Interviewer: A single tryptophan lies on a strand at this site, near a helix and a proline-bearing loop. The target is a DUF3168 domain-containing protein from Planctomycetota, possibly just one domain of it.

Its sequence is: MLRLEHALYTRWSEDATLVGLIPPQNVWTGCQTPPRLPGACLRCLAEERAWLTAKPEWADRIHIQVTLWSESFDHLRKSLDAVRRVYHGASLDLGDGGRVVRVTYRRMTIEDQEHNVWRGTVEFDALALRPVVTT

The starting nanobody, numbered sequentially rather than by an antibody scheme, is: QVQLQESGGGLVQAGGSLRLSCAASGRIFGIRWVGWFRQAPGKEREFVAAIKWSGSSTNYADSVKGRFTISRDNAKNTVYLQMNSLKPEDTAVYYCAALVLLPSGRPFLYWGQGTQVTVSS

In silico complex, binder last:
Amino acid sequence: MLRLEHALYTRWSEDATLVGLIPPQNVWTGCQTPPRLPGACLRCLAEERAWLTAKPEWADRIHIQVTLWSESFDHLRKSLDAVRRVYHGASLDLGDGGRVVRVTYRRMTIEDQEHNVWRGTVEFDALALRPVVTT
Amino acid sequence: QVQLQESGGGLVQAGGSLRLSCAASGRIFGIRWVGWFRQAPGKEREFVAAIKWSGSSTNYADSVKGRFTISRDNAKNTVYLQMNSLKPEDTAVYYCAALVLLPSGRPFLYWGQGTQVTVSS
Repeated sequence: MLRLEHALYTRWSEDATLVGLIPPQNVWTGCQTPPRLPGACLRCLAEERAWLTAKPEWADRIHIQVTLWSESFDHLRKSLDAVRRVYHGASLDLGDGGRVVRVTYRRMTIEDQEHNVWRGTVEFDALALRPVVTT
Repeated sequence: QVQLQESGGGLVQAGGSLRLSCAASGRIFGIRWVGWFRQAPGKEREFVAAIKWSGSSTNYADSVKGRFTISRDNAKNTVYLQMNSLKPEDTAVYYCAALVLLPSGRPFLYWGQGTQVTVSS
């Protein structure tokens, strides 16, 4: 999960539109609430070993949550749409021989918070292929 | 650690053209991309265009596609924004921004000072 969160963070930083909405210094991995607004948290919530491929490689399903916080509803909506665009259909290198072959958008929610602060969440599934560890 | 020097702003008539320049200096080898953003009075800062430091790809906001062109001169470490067919709606302060990978591997966004572009009707 840690390598996938770093790969997601790297992909965020490479999209200038998304960076313009929420700069990388306001994006954290593994948080529930960012310490600054507008801000975002990138989290891998669950990992599930799905099957063994013929190569062989393990096929793993990983559940990803991206949570965004903003004081503007319009800014939040634009940011959620940009997050969906950046990650849906993405392929990612995990840097250790593993790779994500596809990130798939699943759902998006928006919640009112107090004092004109808005929270939005985008959820994805990632299909990762990882080498079988041998000696 | 990266300094960005913008130039080329000014007053121009609608339908005219301007070219903005953003010269990068300092720790430039960590730059991943350079882009332009703009902010009109009373509006949020918005993305305009970006180019990868390698020169491999460009990206544009829908509102400027076909009118603006971003390019890079490797020898001068300078990024240009050619703005053609300017409209009054393009009036804004234009900011150069660079995404840089720090030695720690963390990306960090640096901003220029901004340059005013005013398009009169």

How do they meet?

Designer: The structures and binding outcomes here are all computed, and none has been measured. In the binder's CDR1, R32 forms a salt bridge with target E14, while W33 hydrogen-bonds to the backbone of target S13 and lies against E14, A16 and V19. Framework residues F37 and F47 cover target G20, A16 and T17. From CDR3, L99 meets target S13, P107 rests on Y9, S13 and P24, and L109 touches V19.

Interviewer: The first trial is K52A, in CDR2. What happens?

Designer: It is predicted to diminish binding sharply. The binder's K52 only grazes target E14, yet with alanine the model finds no reliable pose. Losing a positive charge near that glutamate may matter, though so faint a contact hardly explains the size of the drop.

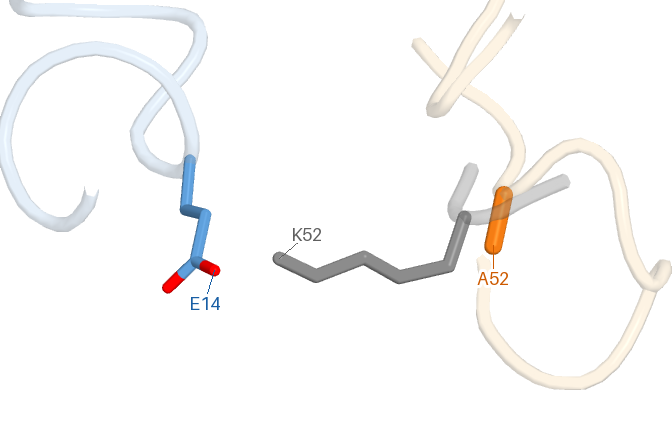
K52A is shown near target E14, with the old side chain gray, the new one orange and target residues blue. These views use one predicted model apiece and draw its polar contacts as dashes; the description keeps to bonds found in a majority of the models.

Interviewer: What about L99F, in CDR3?

Designer: It scores far below the starting design. Leucine sits against target S13, and with phenylalanine the binder has no dependable placement. A rigid aromatic ring may be too bulky this close to the helix.

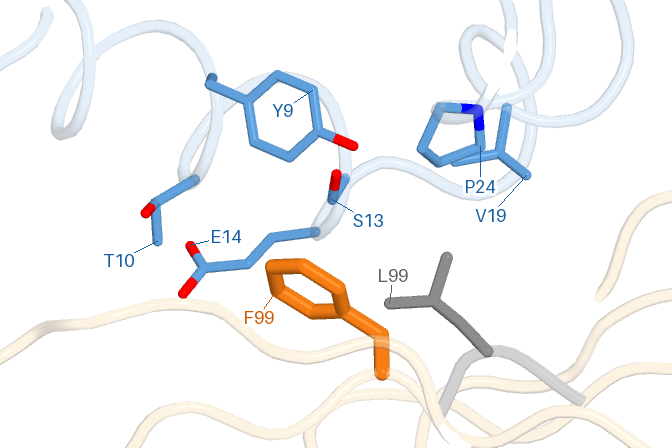
L99F is shown with target Y9, T10, S13, E14, V19 and P24.

Interviewer: And P107V with F108T, further along CDR3?

Designer: Predicted affinity falls steeply. The binder's P107 nestles among target Y9, S13 and P24, while F108 brushes Q25. With two beta-branched replacements, the docking becomes uncertain. The loop's shape may change, but neither substitution can be blamed alone.

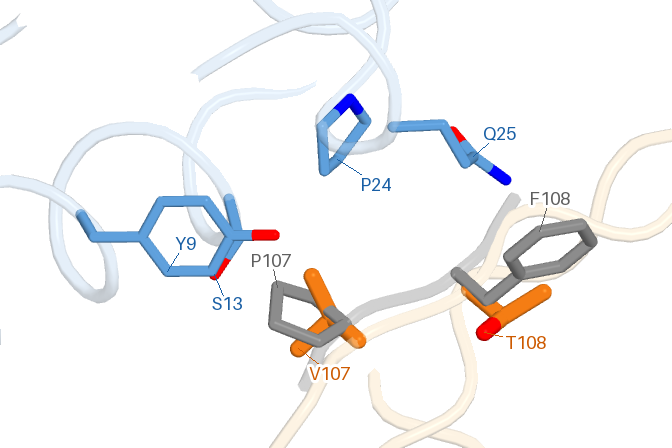
P107V and F108T are shown with target Y9, S13, P24 and Q25.

Interviewer: How does N59Y in CDR2 fare with R106Y in CDR3?

Designer: The pair comes out far behind in the prediction. The binder's N59 has only a glancing contact with target T17, as does R106 with target Y9. The tyrosines yield no trustworthy pose, so those light contacts evidently do not guarantee room for rings.

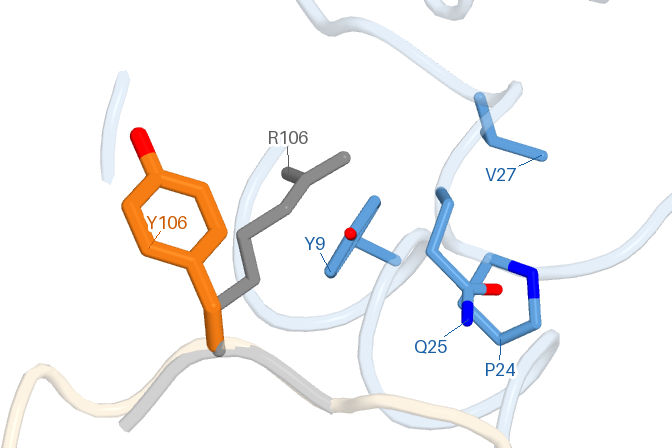
R106Y is shown with target Y9, P24, Q25 and V27.

Interviewer: What does F108E do on the starting design?

Designer: It is predicted to boost binding, and becomes the current lead. Phenylalanine skims target Q25, whereas glutamate keeps no consistent contact with the target. Elsewhere, binder K52 gains a salt bridge with target E14, so the benefit may be indirect.

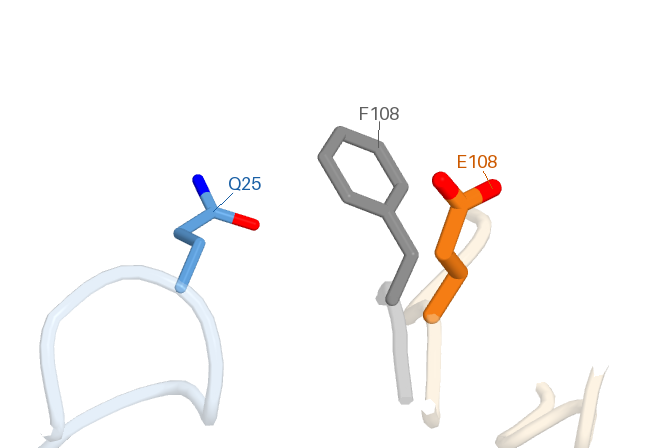
F108E is shown beside target Q25.

Interviewer: With E108 in place, what comes of N59S and L99S?

Designer: That variant scores far below the current lead. In the lead, binder N59 hydrogen-bonds to target T17 and L99 leans on target S13. The serines leave no convincing complex. Shortening could cost the hydrogen bond, the nonpolar contact or both.

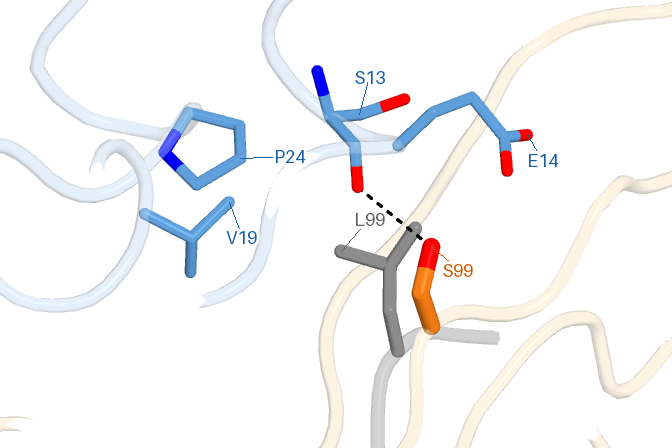
L99S is shown with target S13, E14, V19 and P24.

Interviewer: Next, W33M in CDR1 with L109R in CDR3?

Designer: Predicted affinity falls a long way, and no reliable pose remains. The binder's W33 bonds to the backbone of target S13 and shares the V19 surface with L109. Methionine lacks tryptophan's broad ring and NH donor, while arginine brings charge to a nonpolar patch. Either could be responsible.

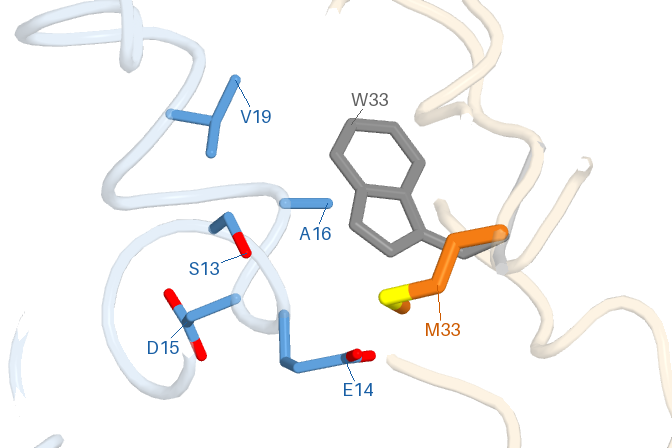
W33M, laid onto the earlier design's pose, is shown with target S13, E14, D15, A16 and V19.

Interviewer: And W33K together with P107H?

Designer: This is predicted to diminish binding greatly. Both binder positions touch target S13, with W33 extending to V19 and P107 to Y9, and the variant cannot be placed with confidence. Lysine might seem suited to the acidic E14 nearby, but it lacks a flat face for packing. The histidine's share of the loss is unknown.

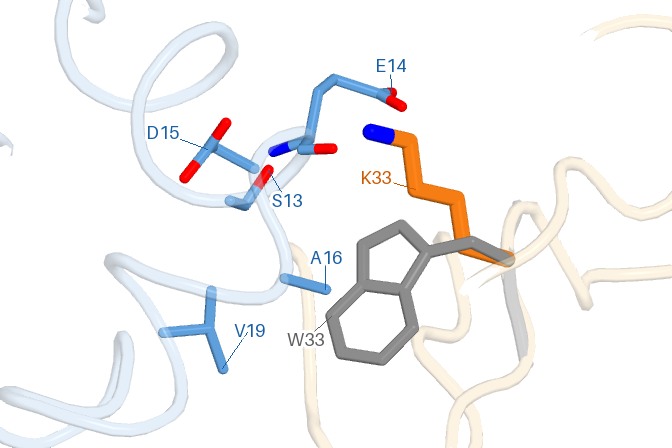
W33K, laid onto the earlier design's pose, is shown with target S13, E14, D15, A16 and V19.

Interviewer: What about L99P with P107D?

Designer: They come out ahead in the prediction, and both are carried into the current lead. The binder's P99 touches target S13 more lightly than leucine does. D107 keeps the packing on target Y9 and S13, reaches P24, and adds a hydrogen bond to S13 and a backbone hydrogen bond with Y9. Unlike proline, aspartate offers a backbone NH and a side-chain acceptor.

Around them, binder R32 moves from target E14 to S13, giving up its salt bridge, and K52 loses a bond to E14's backbone. Binder W33 gains contact with target D15, and R106 with Y9. The new bonds at 107 plausibly help, but the two substitutions are not separated.

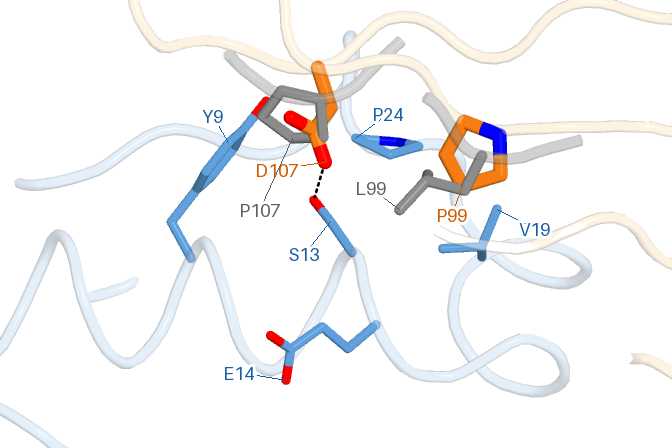
P107D and L99P are shown with target Y9, S13, E14, V19 and P24.

Interviewer: From there, how does D107F do?

Designer: Predicted affinity falls. Phenylalanine keeps the backbone bond with target Y9 and extends the packing to T10, but cannot hydrogen-bond to S13 through its side chain. Binder R32 leaves S13 and regains its E14 salt bridge, while W33 loses a bond to the backbone of target E14 and its contact with D15. Extra packing apparently does not compensate for the polar fit around S13.

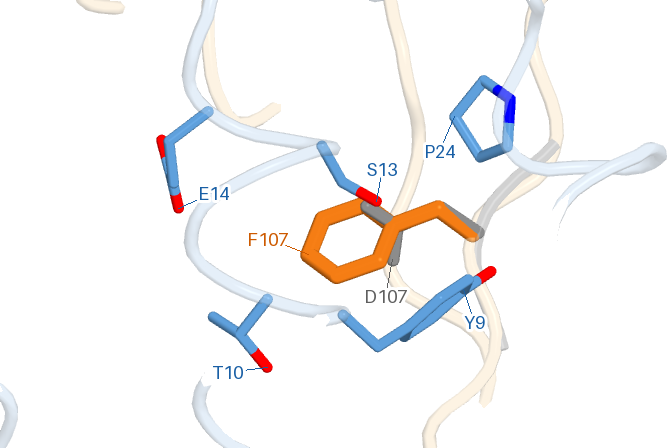
D107F is shown with target Y9, T10, S13, E14 and P24.

Interviewer: And swapping the acids, with D107E and E108D?

Designer: It scores far below the current lead, and the pose shifts. The binder's E107 still bonds to target Y9 and S13, touches P24 and adds a backbone-to-backbone bond with Q25, but no longer packs against Y9 or S13. Position 108 only skims Q25 either way. Binder R32 loses S13, and W33 loses its E14 bond and D15 contact. Charge is unchanged, so side-chain length probably matters, perhaps because glutamate displaces the loop at 107.

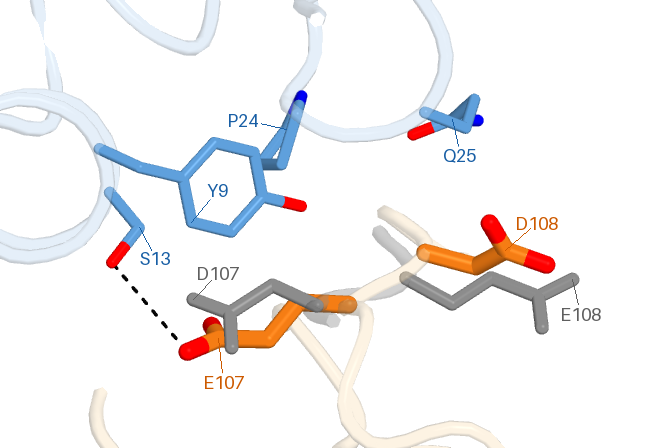
D107E and E108D are shown with target Y9, S13, P24 and Q25.

Interviewer: What is the effect of R106M?

Designer: The substitution is predicted to diminish binding. In the current lead, binder R106 lies against target Y9 and the strand tryptophan, W28, and hydrogen-bonds to the backbone of P24, Q25 and V27. Methionine retains only the Y9 contact, and binder W33 also loses its bond to target E14. Arginine's guanidinium can donate to several backbone carbonyls, which likely explains its advantage.

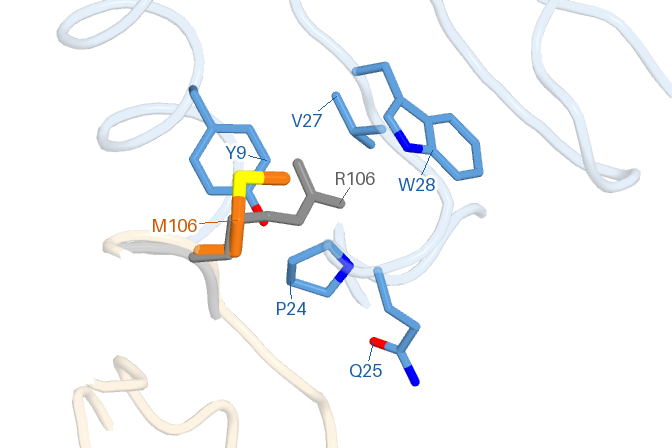
R106M is shown with target Y9, P24, Q25, V27 and W28.

Interviewer: How about D107F paired with E108S?

Designer: It comes out behind the current lead in the prediction. Binder F107 packs against target Y9, S13 and P24 and keeps the Y9 backbone bond, but lacks aspartate's bond to S13. S108, like glutamate, scarcely reaches target Q25. Binder R32 and W33 rearrange as with D107F alone, so the serine offers no rescue.

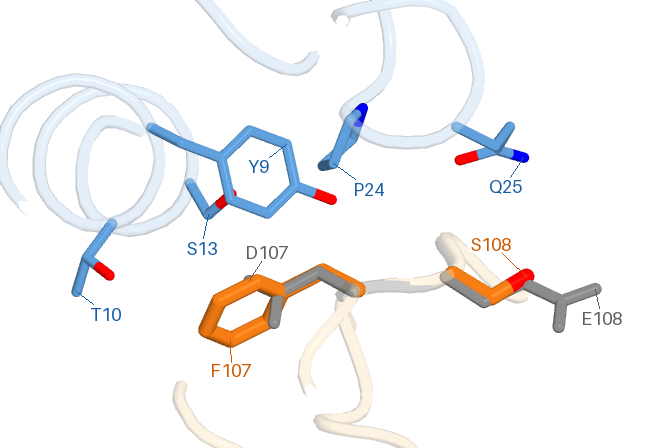
D107F and E108S are shown with target Y9, T10, S13, P24 and Q25.

Interviewer: And W33T with R106F?

Designer: Predicted affinity falls sharply, with no credible pose. Binder W33 bonds to the backbone of target S13 and E14 and covers the stretch out to V19, which threonine is probably too small to span. Phenylalanine cannot supply R106's bonds to the target backbone at P24, Q25 and V27. Their separate costs are unknown.

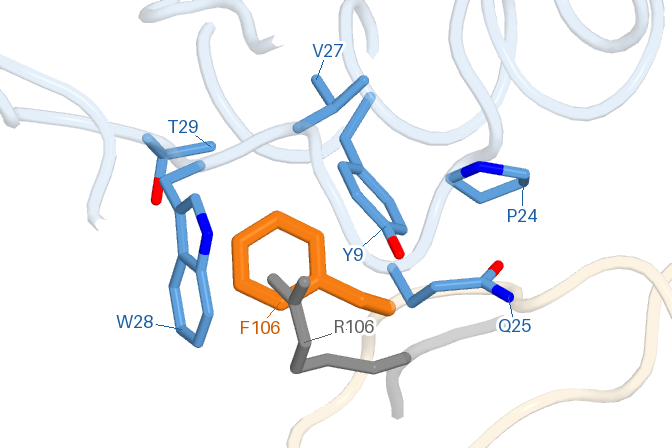
R106F, laid onto the earlier design's pose, is shown with target Y9, P24, Q25, V27, W28 and T29.

Interviewer: What happens with S54R in CDR2 and E108F?

Designer: The pair scores above the current lead in the prediction and replaces it. Neither serine nor arginine at binder position 54 holds a lasting target contact. The restored F108 rests on target Q25, which glutamate only brushes, while binder W33 loses its contact with target D15. Since F108E helps earlier, the preference at 108 may depend on the surrounding loop, though an indirect effect of R54 is also possible.

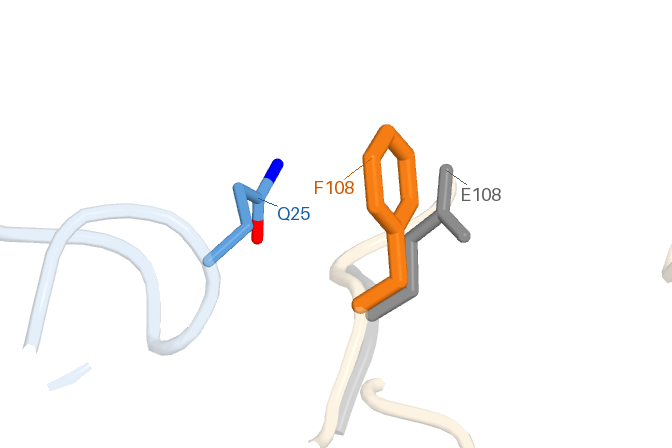
E108F is shown beside target Q25.

Interviewer: Which design is best overall?

Designer: That last one, which scores far above the start in predicted binding and has a confidently modelled interface. It differs from the start by S54R, L99P and P107D.

Its sequence is: QVQLQESGGGLVQAGGSLRLSCAASGRIFGIRWVGWFRQAPGKEREFVAAIKWRGSSTNYADSVKGRFTISRDNAKNTVYLQMNSLKPEDTAVYYCAAPVLLPSGRDFLYWGQGTQVTVSS

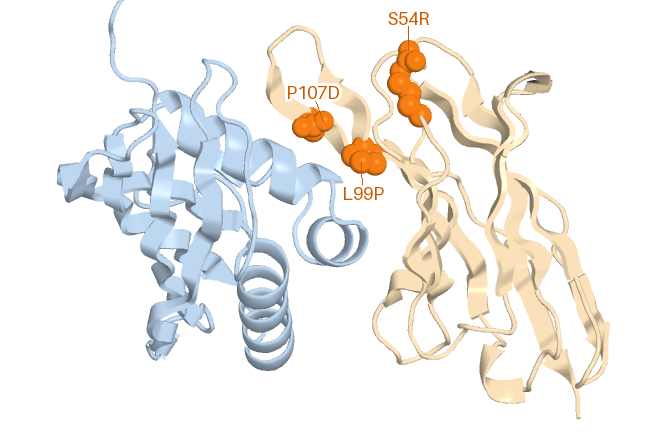
The whole final complex is shown with the target pale blue, the binder pale orange and side chains that differ from the start as orange spheres.

Interviewer: So what does this target want from a binder?

Designer: The predictions favor a short hydrogen-bond acceptor at binder position 107, with aspartate fitting among target Y9, S13 and P24, in a loop carrying P99. They favor arginine at 106, lying on target Y9 and W28 and bonding to the backbone of Q25 and V27, despite the nearby positive charge of target R36. Tryptophan at 33 covers the helix and bonds to the backbone of target S13 and E14, though it is only ever replaced alongside another substitution.

Nonpolar binder residues F37, F47 and L109 cover the target surface from A16 to P23, and framework E44 forms a salt bridge with target K78. Position 108 appears to depend on context. The predictions argue against alanine at 52, methionine at 106 and phenylalanine at 99 or 107, and, less certainly, against lengthening D107 or replacing W33.